The target is a DUF1579 domain-containing protein from Sphingomonadaceae.

Target sequence: MTPSLALFVALQAAAPESAPPALAPELQPLAFLVGSCWRATFPGTAIVNTHCYSAMHGGRHVRNRHIVEGAPGPYSGETIFRWDPERAQIRYDYWGSDGGYSTGTVVATDDGLSFPEESYLGVRGQRLTMRAAMRDVGPEGYEGSSEMREGEGWREMWRMRFTRIGPAPAGD

Starting nanobody, numbered sequentially along the chain: DVQLQESGGGLVQAGGSLRLSCAASGSLSDYSSVGWWRQAPGKEREFVARILYDGTKDLADSVKGRFTISIDSAENTLALQMNRLKPEDTAVYYCFAFLSQYYWGQGTQVTVSS

Predicted complex (target, then binder):
């Protein structure tokens, strides 16, 4: 009950250990990703894809950076997630190190996230429509998958297990 | 559901040639790169050759001067011409496409006998 005890507790309970930055309420569906890096390995190879998620701007944005390593010339990409108040949606923009760009939305599901439609624009002007999901989400991992639109249907492009490998660096 | 299908593998004597093909259900030009990796028994899959979105071709040092990679736009197929084959080229050869993530075919066996 002395001032020195209260001061000591306050110093020990300072921001880095109490919680990651709070996310805006509308971005809460992304919270399980934030603060961690997640990795998948392509079966039979040394190629890995690592995604790290961090809060930015006091939790008003979420940054994902990823890098694909184990092949000649590594590939990287960056995603920024935000709330779109006009459409009441979580939206994102993605930039790849090859100059590609995509945009889409994300929604919560019973066991993870759905990315119901992503519009991709490649550096040569090629346009693709994709969708993705994260399923079976837990503190140690999730199953990620992606599909490409073909006519009125969808073709699965990949399905991989991502494992949590540690804390993410700060987003900003 | 894999939409990359390799063909053209087989048994060949050292010094011989083979041509591998990879058929794709979607346009190969939609990807950032397309190409080939291979996996010898007991080893990790290794890079062989690729064509980037801008037409640049990269080949592993071990196959430069012997292998040629190309796309047949009319047939939407990727090809790997393999000349002067060595026993060390024995492997399963996988076609790949890359768009922020790798997409693999099921592979075709190449066996080079001495």
């Amino acid at each position: 009950m002395t001032p020195s005890l209260a001061l000591f507790v306050a110093l020990q309970a300072a921001a880095p250990e109490s919680a990651p930055p709070a996310l805006a309420p509308e971005l809460q569906p992304l919270a399980f990703l934030v603060g961690s890096c997640w990795r998948a390995t392509f079966p039979g190879t040394a190629i890995v894809n690592t995604h790290c998620y961090s809060a930015m701007h006091g939790g008003r944005h979420v940054r994902n950076r990823h890098i694909v390593e184990g092949a000649p010339g590594p590939y990287s990409g960056e995603t920024i997630f935000r709330w779109d108040p006009e459409r009441a949606q979580i939206r994102y923009d993605y930039w790849g190190s090859d100059g590609g760009y995509s945009t889409g939305t994300v929604v919560a599901t019973d066991d993870g996230l759905s990315f119901p439609e992503e519009s991709y624009l490649g550096v040569r002007g090629q346009r693709l429509t994709m969708r993705a999901a994260m399923r079976d989400v837990g503190p140690e991992g999730y199953e990620g998958s992606s599909e490409m639109r073909e006519g009125e249907g969808w073709r699965e492009m990949w399905r991989m297990r991502f494992t949590r490998i540690g804390p993410a660096p700060a987003g900003d | 559901d894999v939409q990359l299908q390799e063909s053209g593998g087989g048994l060949v004597q050292a010094g011989g040639s083979l041509r591998l093909s990879c058929a794709a259900s979607g346009s190969l030009s939609d990807y950032s790169s397309v190409g080939w990796w291979r996996q010898a028994p007991g080893k990790e899959r290794e890079f062989v050759a690729r064509i980037l979105y801008d037409g640049t071709k990269d080949l592993a040092d071990s196959v430069k001067g012997r292998f040629t990679i190309s796309i047949d736009s009319a047939e939407n197929t990727l090809a790997l011409q393999m000349n002067r084959l060595k026993p060390e080229d024995t492997a399963v050869y996988y076609c790949f496409a890359f768009l922020s993530q790798y997409y693999w075919g099921q592979g075709t066996q190449v066996t080079v006998s001495s």

All structures and binding outcomes here are computed predictions, not measurements.

## Positions 26 and 100

Is the mutant with glycine 26 to leucine and serine 100 to lysine a better binder than the starting design?

Yes, it is predicted to be far better and becomes the baseline. Gly26 hardly reaches the target, whereas Leu26 meets its Met148. Ser100 rests against target Tyr75; the longer Lys100 lies along target Tyr94 and Tyr120 and forms a salt bridge with Glu118. Either replacement could contribute.

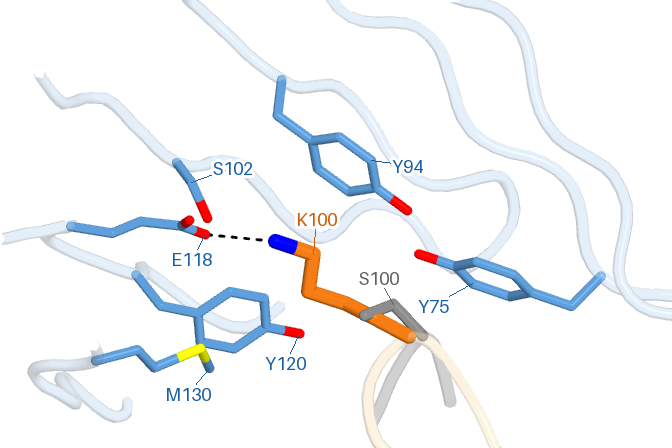
Serine 100 (gray) to lysine (orange), with target residues in blue, including Tyr94, Glu118 and Tyr120. Dashes in these pictures mark polar contacts in a single prediction; only those that persist from model to model count as bonds in the text.

## Positions 29, 53 and 101

Do serine 29 to tyrosine, tyrosine 53 to phenylalanine and glutamine 101 to tyrosine make the binder stick better?

No, predicted binding worsens. Tyr29 adds contact with target Arg124, Phe53 with target Asp98, and Tyr101 hydrogen-bonds to target Asn49 and His51. These gains leave the decline unexplained.

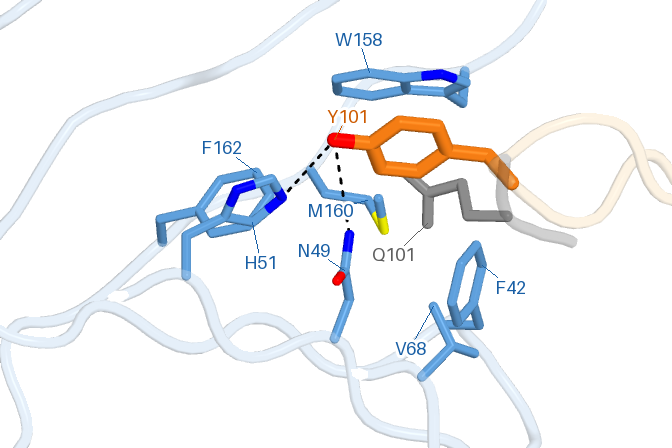
Glutamine 101 to tyrosine, near target Phe42, Asn49, His51 and Trp158.

## Positions 31 and 101

How do tyrosine 31 to aspartate and glutamine 101 to alanine affect affinity?

Predicted affinity falls sharply. Tyr31 only grazes the target, while Asp31 hydrogen-bonds to its backbone at Val123, Arg124 and Gln126. However, binder Asp30 and Ser32 lose their own hydrogen bonds. Ala101 still touches target Phe42 and Trp158, so the cost may lie in its smaller surface or in the rearranged loop contacts.

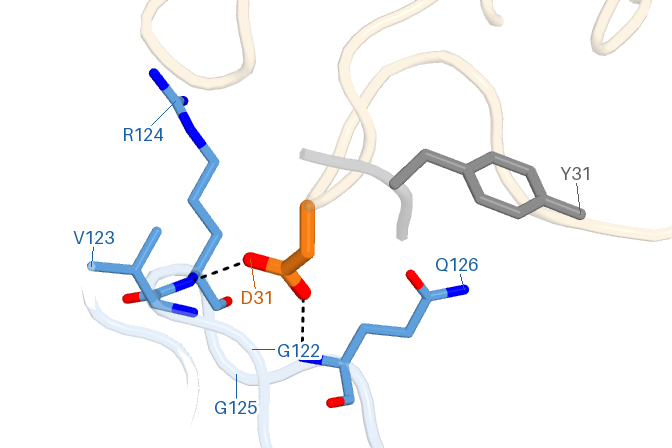
Tyrosine 31 to aspartate beside target Gly122 through Gln126, with the old binder overlaid on the new pose.

## Position 102

Does tyrosine 102 to phenylalanine damage the interface?

No, binding is expected to hold, and the baseline keeps tyrosine. Both rings nestle among target Phe42, Ile47, Val68 and Ala71, suggesting that the hydroxyl adds little in this hydrophobic patch.

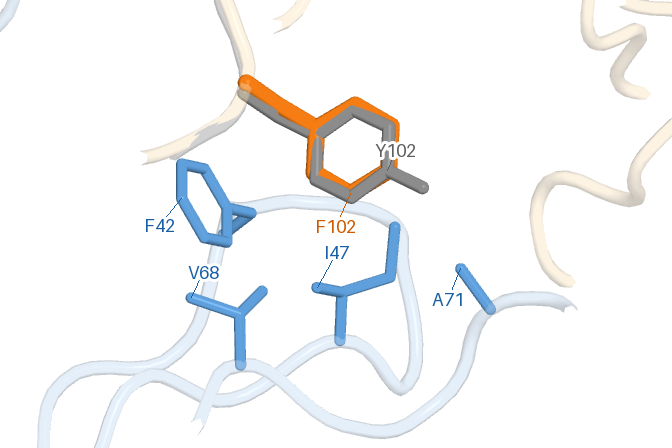
Tyrosine 102 to phenylalanine, among target Phe42, Ile47, Val68 and Ala71.

## Position 103

Is the tyrosine 103 to phenylalanine mutant a better binder than the baseline?

No, it is predicted to be poorer. The ring keeps target Met157 and gains Met148, but binder Leu26 loses that same Met148, and binder Gln3 and Asp30 also lose contacts. These losses may outweigh the local gain.

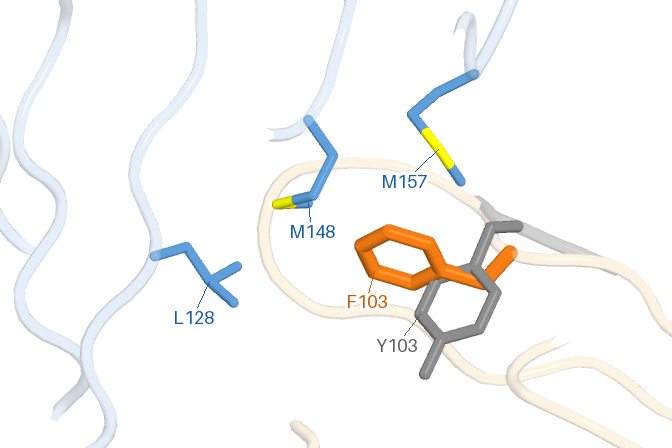
Tyrosine 103 to phenylalanine near target Met148 and Met157, with the old binder overlaid on the new pose.

## Positions 99, 101 and 103

Do leucine 99 to isoleucine, glutamine 101 to asparagine and tyrosine 103 to phenylalanine tighten binding?

Yes, modelled binding improves, and all three enter the baseline. Ile99 retains target Tyr120 and Met130 and adds Met157, perhaps because its branching suits this methionine-rich surface. Asn101 and Phe103 keep their predecessors' partners. Phe103 was unfavorable alone, so the other replacements may compensate or change its setting.

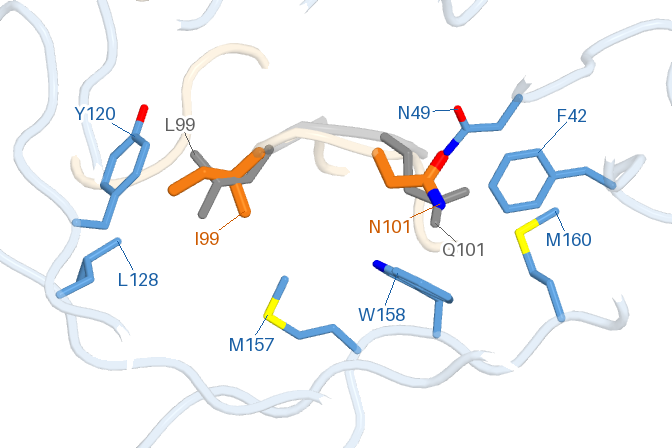
Glutamine 101 to asparagine and leucine 99 to isoleucine, with target Phe42, Tyr120, Met157 and Trp158.

## Position 53

What does tyrosine 53 to isoleucine do to affinity?

It has no discernible predicted effect, and Tyr53 stays. Isoleucine still touches target Val123 and trades a backbone hydrogen bond to Arg124 for packing against it, apparently an even exchange.

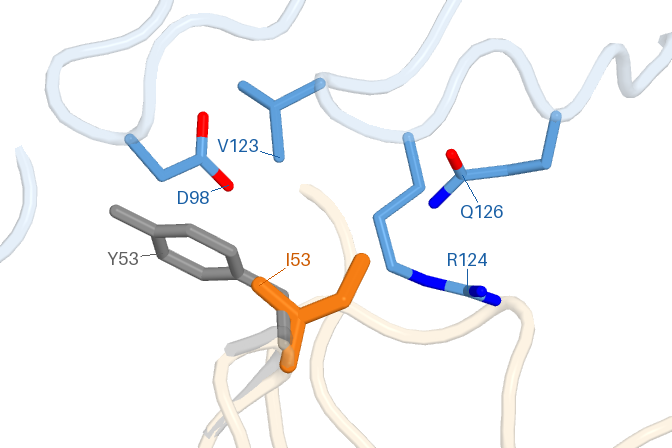
Tyrosine 53 to isoleucine, beside target Val123 and Arg124.

## Positions 102 and 103

Do tyrosine 102 to valine and phenylalanine 103 to leucine harm the interface?

Yes, predicted binding suffers greatly. Val102 keeps target Phe42 but loses Ile47, Val68 and Ala71, while Leu103 still meets target Met157. Valine seems too short to span the patch, though losing the ring at 103 may also matter.

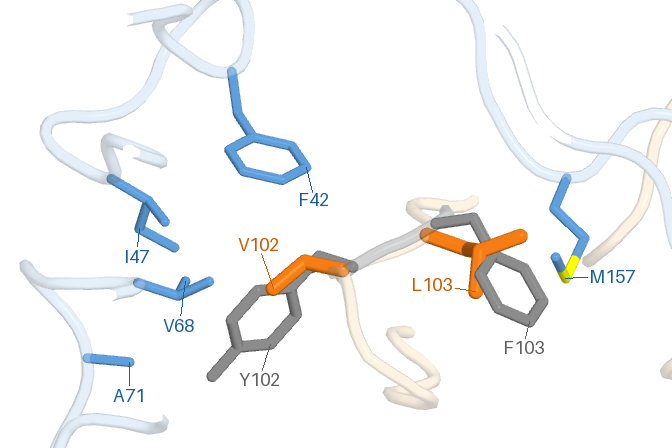
Tyrosine 102 to valine and phenylalanine 103 to leucine, with target Phe42, Ile47, Val68 and Met157.

## Position 102 again

Does tyrosine 102 to aspartate give a better binder?

No, it gives a far poorer one in the prediction. Like valine, aspartate retains only target Phe42, and it also brings a charge to a nonpolar surface. Since phenylalanine is tolerated, this single replacement points to a need for a large hydrophobic side chain.

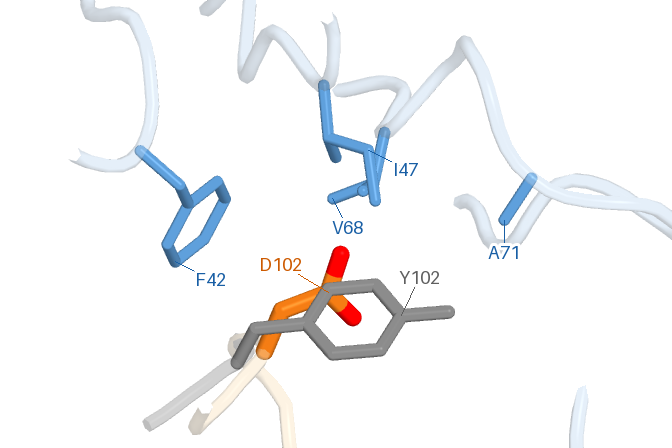
Tyrosine 102 to aspartate, with target Phe42, Ile47, Val68 and Ala71.

## Position 26

Does leucine 26 to isoleucine help the binder stick?

No, computed binding stays roughly where it was, and Leu26 remains. Both isomers lean on target Met148, which seems to accept either hydrophobic shape.

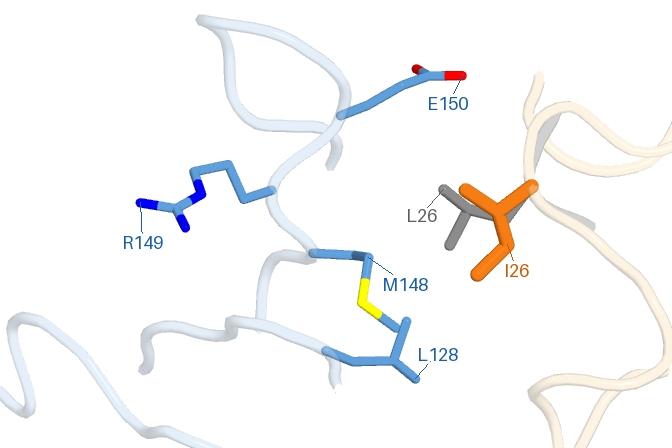
Leucine 26 to isoleucine, near target Met148 and Glu150.

## Position 100

How does reverting lysine 100 to serine affect affinity?

Predicted affinity decreases. Serine touches target Tyr75 and Tyr94 but gives up Tyr120 and the Glu118 salt bridge. This isolates a benefit of lysine, probably from its reach and positive charge.

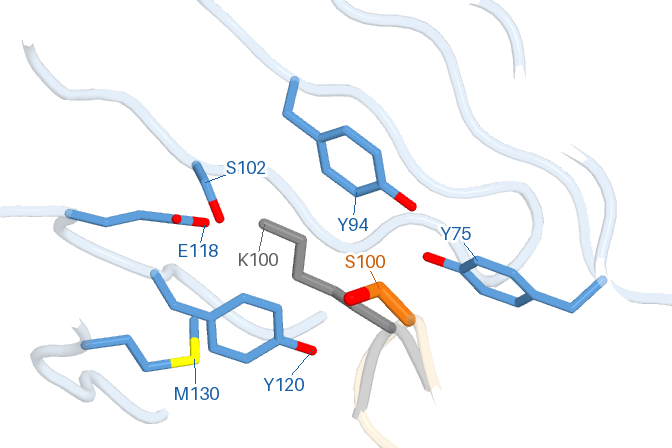
Lysine 100 to serine, with target Tyr75, Tyr94, Glu118 and Tyr120.

## Position 32

Does serine 32 to proline damage the interface?

No, binding is predicted to benefit, and Pro32 joins the baseline. A hydrogen bond to target Asp98 gives way to contact with target Tyr120, which binder Lys100 relinquishes. Binder Ile99 also gains target Met148. Proline's nonpolar ring may suit its aromatic neighbor and steady the loop.

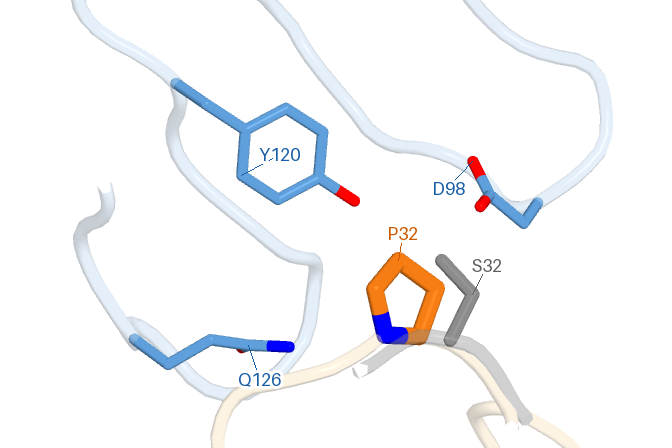
Serine 32 to proline, near target Asp98 and Tyr120.

## Positions 26, 31 and 98

Does the mutant with leucine 26 to asparagine, tyrosine 31 to glutamine and phenylalanine 98 to leucine outperform the baseline?

No, its predicted binding is far poorer. Asn26 puts a polar group against target Met148, and position 31 remains marginal. Leu98 keeps target Tyr75 but loses Val68, while binder Ile99 loses target Met148 and Met157. Reduced hydrophobic contact is a plausible cause, though no single replacement can be blamed.

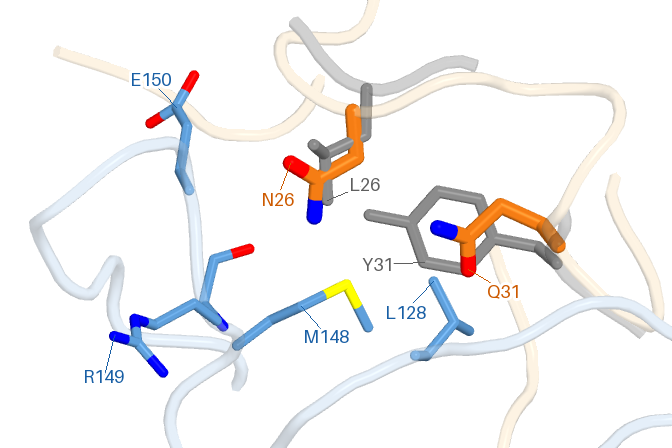
Leucine 26 to asparagine and tyrosine 31 to glutamine, with target Leu128, Met148 and Glu150.

## Positions 26 and 102

Do leucine 26 to glutamate and tyrosine 102 to phenylalanine strengthen binding?

No, modelled binding becomes much worse. Leu26 touches target Met148 and Glu150, but Glu26 finds no lasting partner, possibly because Glu150 repels it. Phe102 loses target Val68. That replacement was neutral on an earlier baseline, making glutamate the likelier cause.

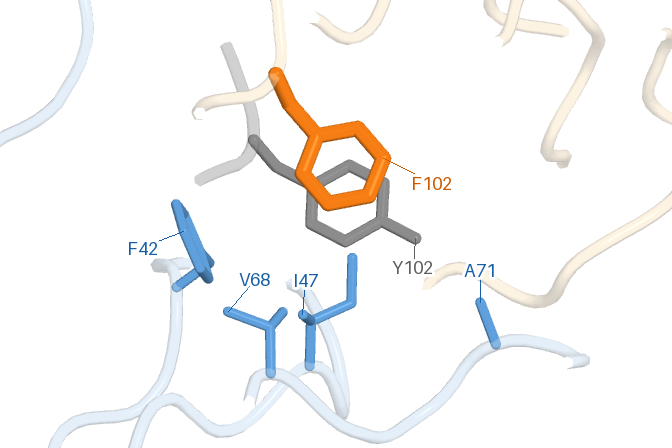
Tyrosine 102 to phenylalanine, with target Phe42, Ile47, Val68 and Ala71.

## Positions 30, 99 and 103

What happens to affinity with aspartate 30 to glycine, isoleucine 99 to arginine and phenylalanine 103 to tyrosine?

Computed affinity drops steeply. Gly30 largely lets go of target Gln126 and Leu128. Arg99 gains a salt bridge with target Glu118 but loses Leu128, Met148 and Met157, while Tyr103 keeps target Met157. The new charge pair apparently cannot offset the combined losses.

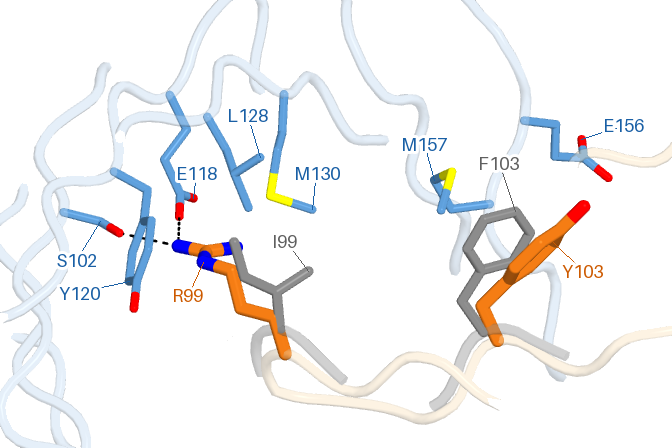
Isoleucine 99 to arginine and phenylalanine 103 to tyrosine, with target Glu118, Tyr120, Met130 and Met157.

## Positions 50, 53 and 101

Do arginine 50 to serine, tyrosine 53 to leucine and asparagine 101 to serine weaken the interface?

Yes, binding is expected to suffer. Ser50 loses arginine's hydrogen bond to the backbone of target Pro72. Leu53 touches target Arg124 but loses the hydrogen bond to it, along with the Asp98 and Val123 contacts. Ser101 loses target Phe42. Any of these smaller side chains could contribute.

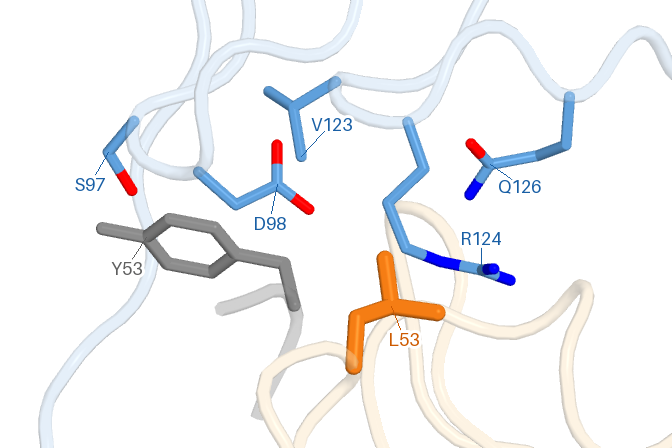
Tyrosine 53 to leucine, near target Asp98, Val123 and Arg124.

## What the target favors

The best design, predicted to bind far better than the start, carries Leu26, Pro32, Ile99, Lys100, Asn101 and Phe103.

Its sequence: DVQLQESGGGLVQAGGSLRLSCAASLSLSDYPSVGWWRQAPGKEREFVARILYDGTKDLADSVKGRFTISIDSAENTLALQMNRLKPEDTAVYYCFAFIKNYFWGQGTQVTVSS

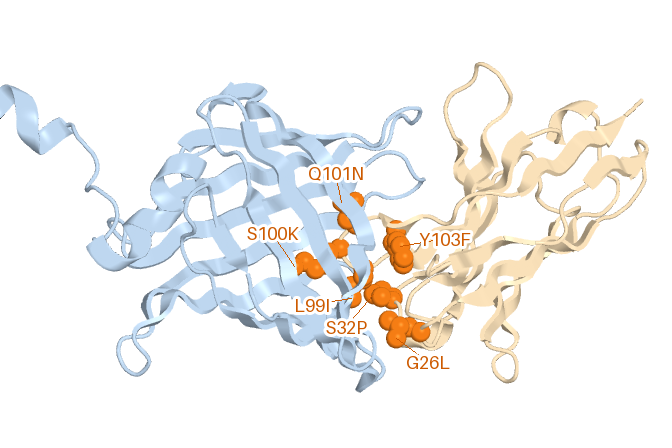
The final complex, with the target pale blue, the binder pale orange and changed side chains as orange spheres.

The predictions favor an interface centered on binder residues 98 to 103. Position 102 calls for an aromatic ring against target Phe42, Ile47 and Val68, and position 100 for lysine reaching target Glu118. Binder Phe98, Ile99, Asn101 and Phe103 cover the surrounding, largely nonpolar surface, although their support comes from combined replacements.

In the binder's first loop, the predictions favor leucine or isoleucine at 26 beside target Met148, and proline at 32 beside target Tyr120. Position 53 accepts tyrosine or isoleucine. They disfavor short side chains at 102 and, less certainly, polar or charged ones at 26 and 99. Extra hydrogen bonds or salt bridges do not reliably improve predicted binding, especially when existing contacts are lost.